Changing a nanobody against an integron gene cassette protein

The target is a bacterial integron gene cassette protein, or possibly one domain of it, and the binder is a nanobody.

Target sequence: MNLIACEEIDWHDCVIRSVLISPVNDQVELLVDYPVNWDENQWAPRVLKFLDAHGYKEYEGPFAGTPTILAATSSTQQNGWKLIRLDTNAGFREVFCKGISLELPATG

Starting nanobody: EVQLVESGGGLVQTGDSLRLSCAASGSILSNPPAAWFRQAPGKQRELVARVTSGGGPKYADFAKVRFTISRDTAKQTVYLQMSSLRPEDTAVYYCAVRLRAGLYWGQGTQVTVSS

Predicted structure:
């Protein structure tokens, strides 16, 4: 399991291409454009996977385009779950989870 | 659009400490990922350290022990704390940020470490 701390993820300017919610596995996956080469400003698809995930919610209004992540925060709840808040150009999204992984897309 | 201004460079002696600052300005909704690079005469520019928007650092091998990258999000400023400086650290130090439109570079600040 390749867990990554929220503050170590390069959230800024990641475009959210799709969301997959898998309640059977308690997972939420964001397919994003992710920065993969700092020196060359190179972007590639990656999956930000929230593990033991519940309560994924979007508090965003309609707008033209695809949501772009501007910032993320993590706060530990009383029961040990983390609340992840993603501020986007269209509002914000939230999810409770036990961890986050950064993975290659499954069919890449 | 982001403009970057480095400061804090200068002439110091071996063993000294020095803190570089990189102040960002412009129309930004949050702090972009930032990095420090350096370029010594006749050498290629090399990454020293980088930091995510959330403050997660990563370092080149030569910098891991002696240098610390950090940021102050309220001031939109990124720092490089350099300790135990050596003559081989002599270089122009450049600040950069990564935006979707591309990399933006500062003008650089000279650090010179005398023996």
């Amino acid at each position: 399991m390749n867990l990554i701390a929220c503050e170590e993820i390069d959230w800024h300017d990641c475009v959210i291409r799709s969301v997959l919610i898998s309640p059977v596995n308690d997972q939420v996956e964001l397919l994003v454009d992710y920065p993969v080469n700092w020196d060359e400003n190179q972007w590639a698809p990656r999956v930000l996977k929230f593990l033991d995930a519940h309560g994924y919610k979007e508090y965003e209004g309609p707008f033209a385009g695809t949501p772009t992540i501007l910032a993320a925060t993590s706060s530990t709840q009383q029961n040990g779950w983390k609340l992840i808040r993603l501020d986007t150009n269209a509002g914000f999204r939230e999810v409770f989870c036990k961890g986050i992984s950064l993975e290659l897309p499954a069919t890449g | 659009e982001v403009q970057l201004v480095e400061s804090g460079g200068g002439l110091v002696q071996t063993g000294d400490s020095l803190r570089l600052s990189c102040a960002a300005s412009g129309s930004i909704l949050s702090n972009p990922p930032a990095a420090w690079f350096r370029q010594a005469p006749g050498k290629q520019r090399e990454l020293v350290a980088r930091v995510t928007s959330g403050g997660g650092p990563k370092y080149a091998d030569f910098a891991k022990v002696r240098f610390t990258i950090s940021r102050d999000t309220a001031k939109q400023t990124v720092y490089l704390q350099m300790s135990s400086l050596r003559p081989e650290d002599t270089a122009v130090y450049y600040c950069a940020v990564r935006l979707r439109a591309g990399l933006y570079w500062g003008q650089g600040t000279q650090v010179t470490v005398s023996s």

The target's site includes a helical stretch (Cys6 to Glu8), loop residues such as Asp10, His12, Trp38 and Asp39, and strand residues such as Asp13, Asp33, Asn41 and Trp43. It is rich in acidic and aromatic side chains. Numbering is sequential along each chain, not an antibody scheme.

All structures and binding outcomes here are computed by a model, not measured. Each mutant is built on and compared with the reference, the best design so far.

1. Gly102Glu, in the nanobody's CDR3, is predicted to stabilize the complex and becomes the reference. Like the glycine, the glutamate only grazes target Asn41. Its neighbour Ala101, however, gains backbone hydrogen bonds to target Asp13 and Asn41 and rests against Trp43. Replacing a flexible glycine may favor a loop shape that fits.

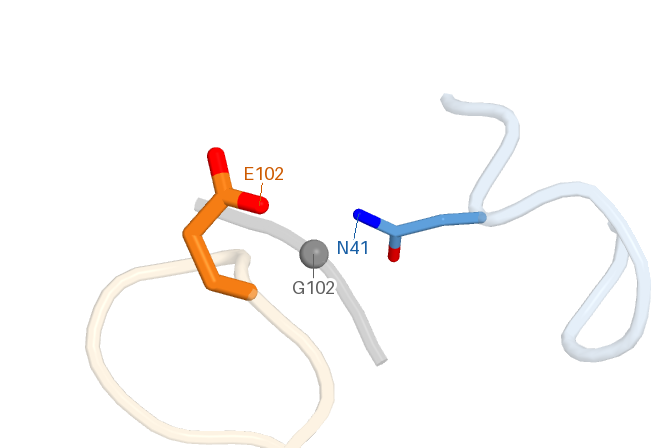
Gly102Glu beside target Asn41, with the old side chain gray, the new one orange and target residues blue. These views use one predicted model apiece and draw its polar contacts as dashes; a bond that most other predictions lack is treated as absent in the text.

2. Arg50Gly with Thr52Asp, both in CDR2, comes out far behind in the prediction, with no reliable binding pose. Arg50 had formed a salt bridge with target Asp10 and touched Trp38, while Thr52 hydrogen-bonded to the Glu7 backbone and lay against Glu8 and Asp10. Removing a positive charge and adding a negative one plausibly hurts here, but the effects cannot be separated.

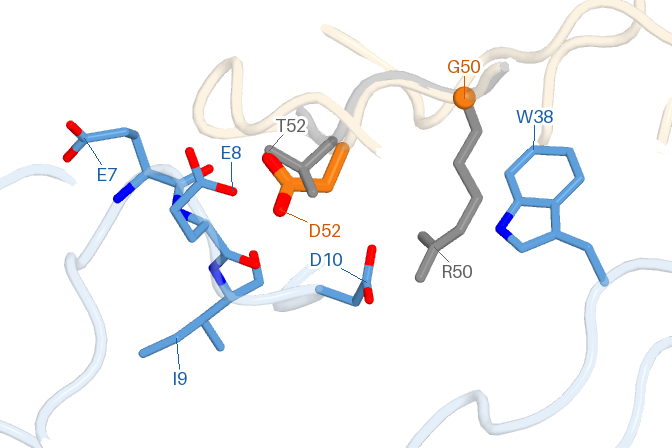
Arg50Gly and Thr52Asp laid onto the earlier pose, with target Glu7, Asp10 and Trp38.

3. Ala101Ile is expected to reduce affinity and is dropped. The position keeps its backbone bond to target Asn41 but loses the Asp13 bond and the Trp43 contact. Nanobody Arg98 and Leu103 lose contacts too, although Ser30 gains a hydrogen bond to target His12. Branching close to the backbone may disturb the loop.

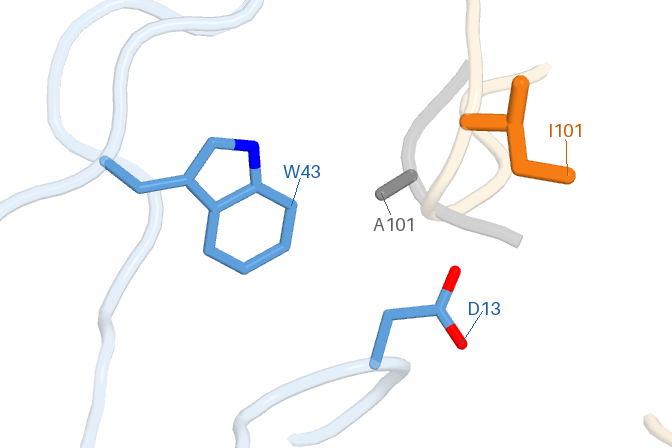
Ala101Ile near target Asp13 and Trp43.

4. Arg98Thr gives a much poorer predicted binder, which the model cannot place with confidence. The CDR3 arginine had rested against target Trp38 and Trp43, and a short, branched threonine probably cannot fill that space.

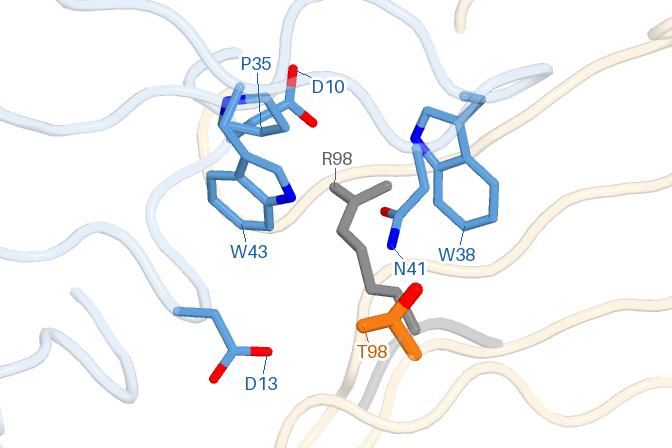
Arg98Thr laid onto the earlier pose, with target Pro35, Trp38 and Trp43.

5. Thr52Arg is predicted to destabilize the complex severely, leaving no dependable pose. A positive charge looks attractive beside target Glu7, Glu8 and Asp10, but threonine already sits close against that stretch and bonds to its backbone. Arginine may simply be too large.

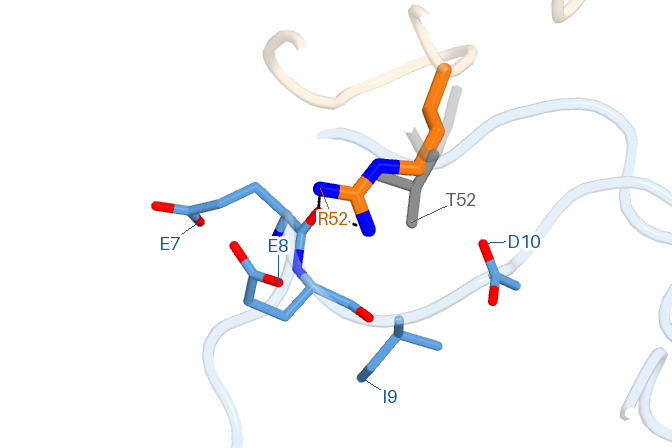
Thr52Arg beside target Glu7, Glu8, Ile9 and Asp10.

6. Ser30Ile in CDR1, together with Pro57Tyr in CDR2, falls far behind in the prediction, and its placement is uncertain. Ser30 had only brushed target His12, and Pro57 had no consistent contact. The contacts don't explain the loss, and either change could be responsible.

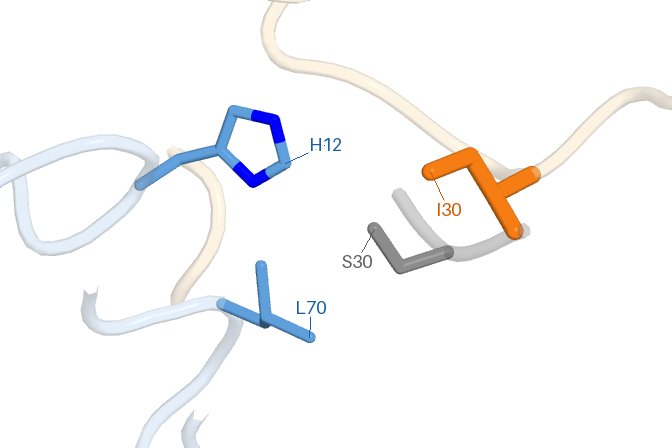
Ser30Ile near target His12 and Leu70.

7. Gly54Arg is expected to reduce affinity sharply, and no convincing pose emerges. This CDR2 glycine had made only slight contact with target Glu7. Nearby acids do not rescue the arginine, and the contacts leave the cause unclear.

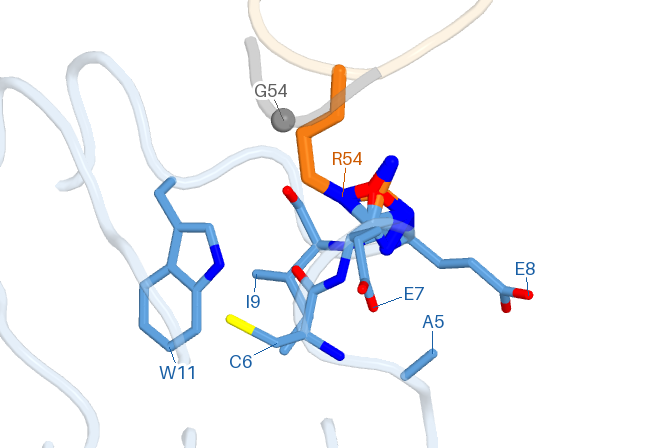
Gly54Arg near target Cys6, Glu7 and Glu8.

8. Ala101Arg comes out ahead in the prediction and is carried forward. It keeps the backbone bonds to target Asp13 and Asn41 and the Trp43 contact, then adds a salt bridge with Asp33, plus side-chain contact with Asp13 and a hydrogen bond to its backbone. Unlike isoleucine, arginine is slim near its base and ends in a charge, which seems to suit this spot.

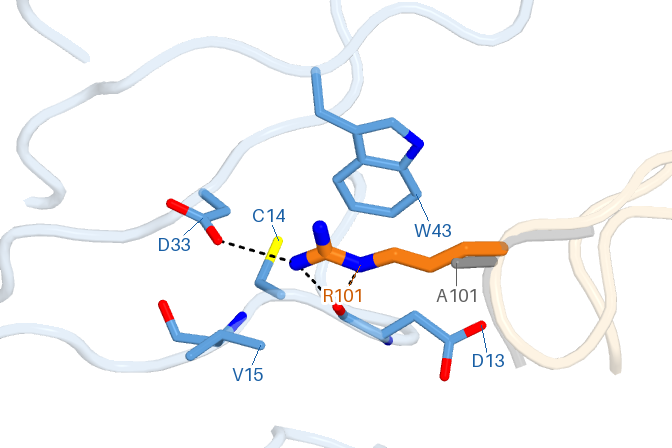
Ala101Arg among target Asp13, Asp33 and Trp43.

9. With Arg98Ile, the complex is predicted to be greatly destabilized and has no trustworthy pose. In the current reference, Arg98 lies against target Pro35, Trp38 and Trp43. Isoleucine is hydrophobic but shares threonine's early branch, suggesting that shape matters here.

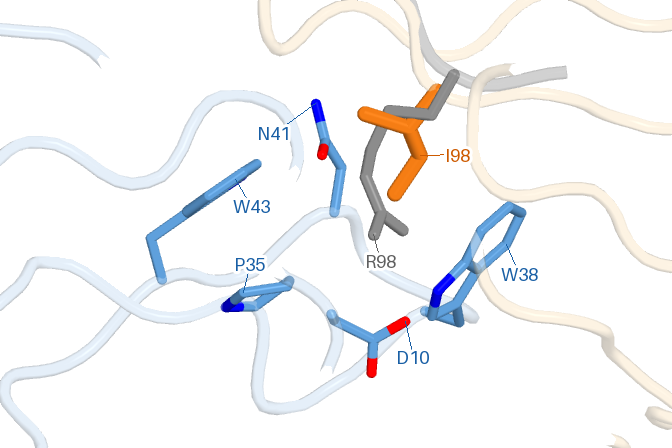
Arg98Ile near target Pro35, Trp38 and Trp43.

10. Arg98Met leaves predicted affinity about the same, so the reference stays. Methionine retains the target Trp38 contact but not those with Pro35 and Trp43, while nanobody Leu47 picks up contact with target Asp39. Together with the threonine and isoleucine results, this suggests that a long, unbranched chain matters more than charge at this stage.

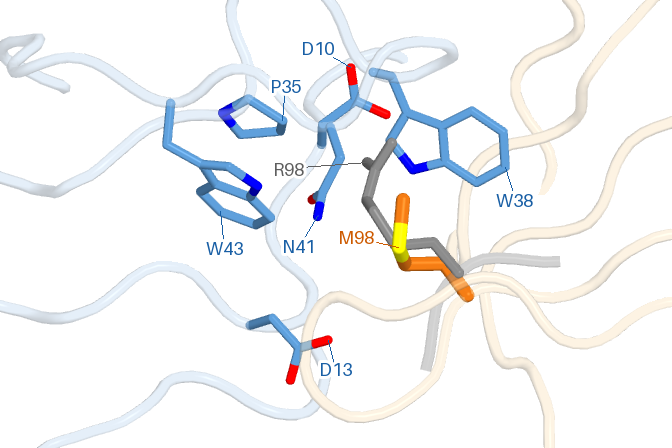
Arg98Met near target Pro35, Trp38 and Trp43.

11. Val97Ile comes out roughly level in the prediction and is not kept. Both side chains at this CDR3 position merely skim target Trp38, so the extra carbon finds nothing new to touch.

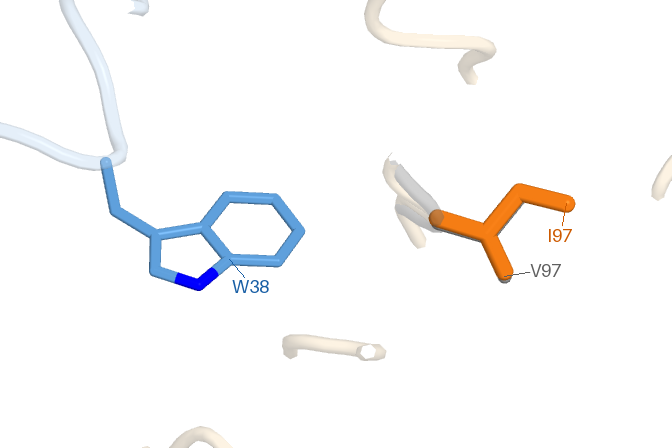
Val97Ile beside target Trp38.

12. Thr52Lys is a far poorer predicted binder, without a settled pose. As with arginine, a long positive side chain replaces the compact threonine that bonded to the target's Glu7 backbone. Close fit appears to count for more than charge complementarity.

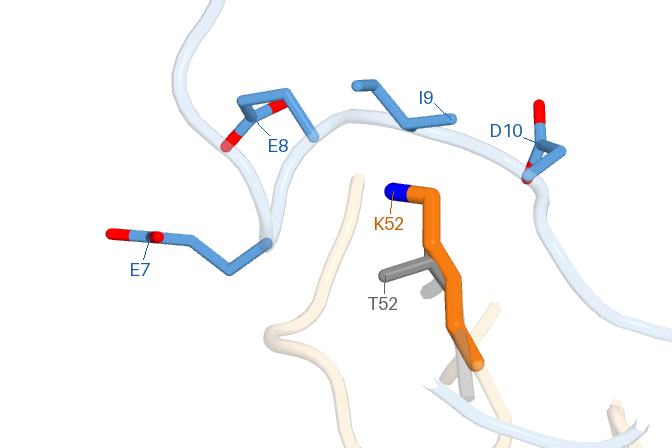
Thr52Lys beside target Glu7, Glu8, Ile9 and Asp10.

13. Arg100Leu, in CDR3, is expected to reduce affinity and is set aside. Both residues make the same backbone hydrogen bond to target Asp13, so direct contacts don't account for the difference. Losing a positive charge near an acidic surface is one possibility.

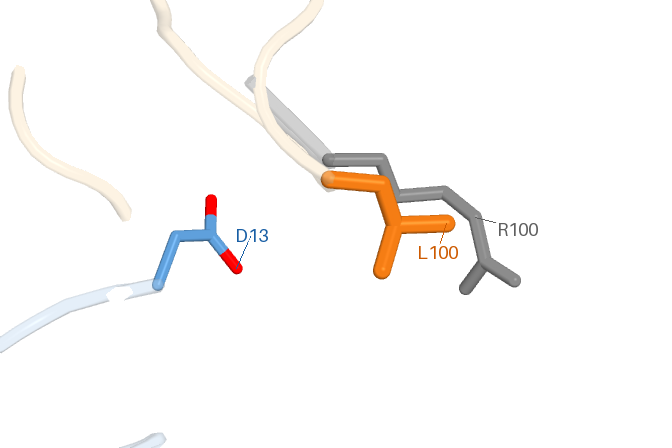
Arg100Leu beside target Asp13.

14. Leu99Asp is predicted to stabilize the complex, making it the new reference. The CDR3 leucine had hardly met target Asp13, whereas aspartate hydrogen-bonds to His12, and nanobody Arg98 gains a salt bridge with target Asp10. These gains apparently outweigh any repulsion from the nearby Asp13.

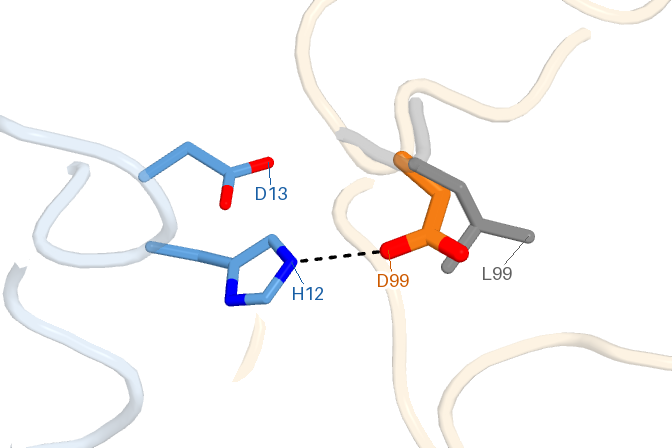
Leu99Asp beside target His12 and Asp13.

15. Arg101Leu lands far behind in the prediction. Leucine keeps the backbone bonds to target Asp13 and Asn41 and still touches Trp43, but loses the Asp33 salt bridge and the side-chain bond to the Asp13 backbone. The nanobody's Arg98 salt bridge and Asp99 hydrogen bond also disappear, and new bonds from its Lys58 to target Glu8 and Asp10 do not compensate. Arginine's charged tip probably helps anchor the whole loop.

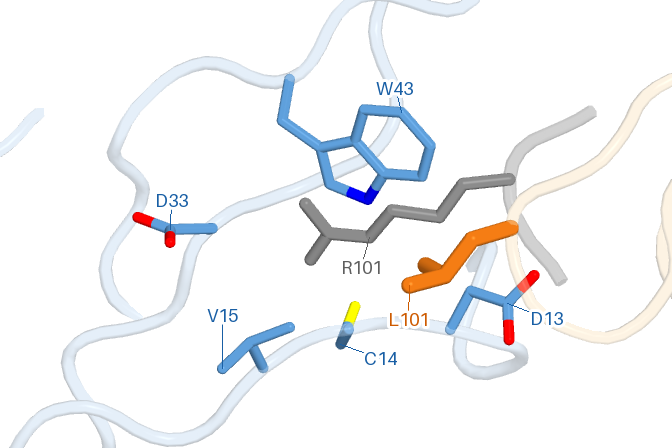
Arg101Leu among target Asp13, Asp33 and Trp43.

16. Thr52Ser with Arg100Ile is expected to reduce affinity greatly, and the pose becomes unreliable. Serine retains a hydroxyl but lacks the methyl that may help threonine fit against target Glu8 and Asp10. Isoleucine removes the charge from a position whose backbone had bonded to target Asp13. Neither change is tested alone, so neither can take the blame.

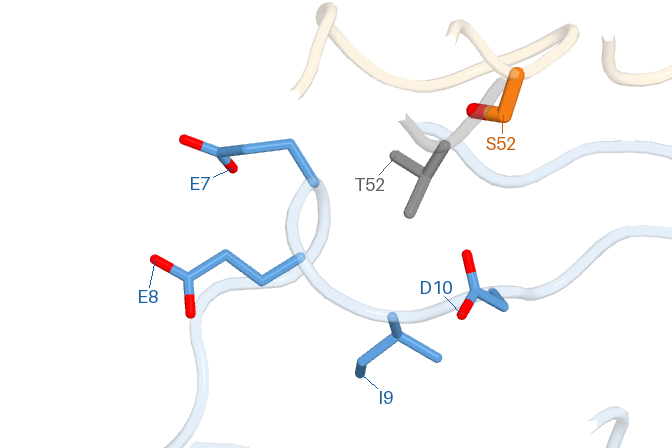
Thr52Ser beside target Glu7, Glu8, Ile9 and Asp10.

17. Gly54Leu with Leu103Ile yields a better predicted binder and becomes the reference. Leu54 nestles against target Cys6 and Glu7, where glycine offered almost nothing, so the position can accept some bulk despite the arginine result. Ile103 in CDR3 keeps leucine's contacts with target Trp38 and Asn41, while Arg101 loses some contact with Asp13. The new packing is a plausible source of the gain, but the credit belongs to the pair.

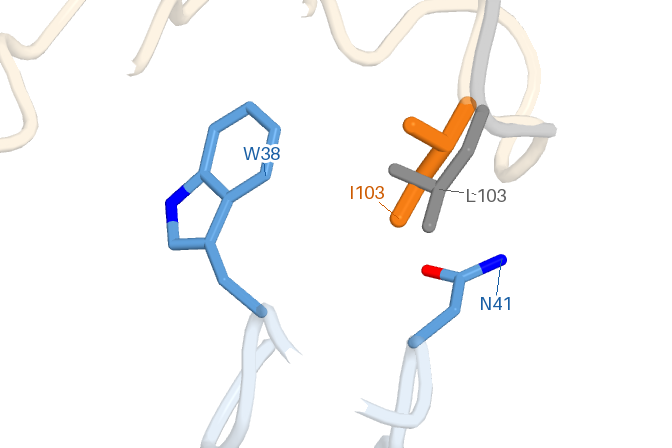
Leu103Ile beside target Trp38 and Asn41.

The best design overall carries Gly54Leu, Leu99Asp, Ala101Arg, Gly102Glu and Leu103Ile. It is predicted to bind far better than the starting nanobody, with a confidently modelled interface.

Final nanobody: EVQLVESGGGLVQTGDSLRLSCAASGSILSNPPAAWFRQAPGKQRELVARVTSLGGPKYADFAKVRFTISRDTAKQTVYLQMSSLRPEDTAVYYCAVRDRREIYWGQGTQVTVSS

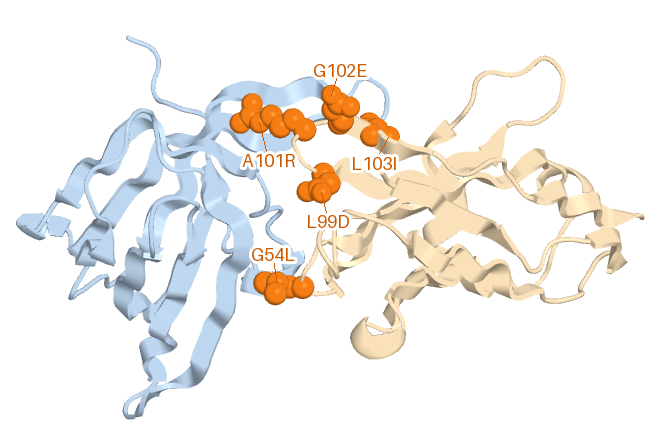
The final complex, with the target pale blue, the nanobody pale orange and the changed side chains as orange spheres.

For this target, the predictions favor a CDR3 whose backbone bonds to target Asp13 and Asn41, with an arginine at 101 reaching target Asp33 and Trp43. Position 98 needs a long, unbranched side chain against target Trp38, and arginine there can also pair with Asp10. Aspartate at 99 supplies a bond to target His12, arginine beats leucine at 100, and glutamate beats glycine at 102. The nanobody's Pro33, Ala35, Phe37, Arg50 and Ile103 also surround target Trp38.

In CDR2, the predictions favor keeping Thr52, which along with Gly56 bonds to the target's Glu7 backbone, and they favor leucine at 54 when paired with isoleucine at 103. They argue against threonine or isoleucine at 98, leucine or isoleucine at 101, long positive side chains at 52 and arginine at 54. Although the site is acidic, added positive charge appears to help only where it fits and reaches a partner.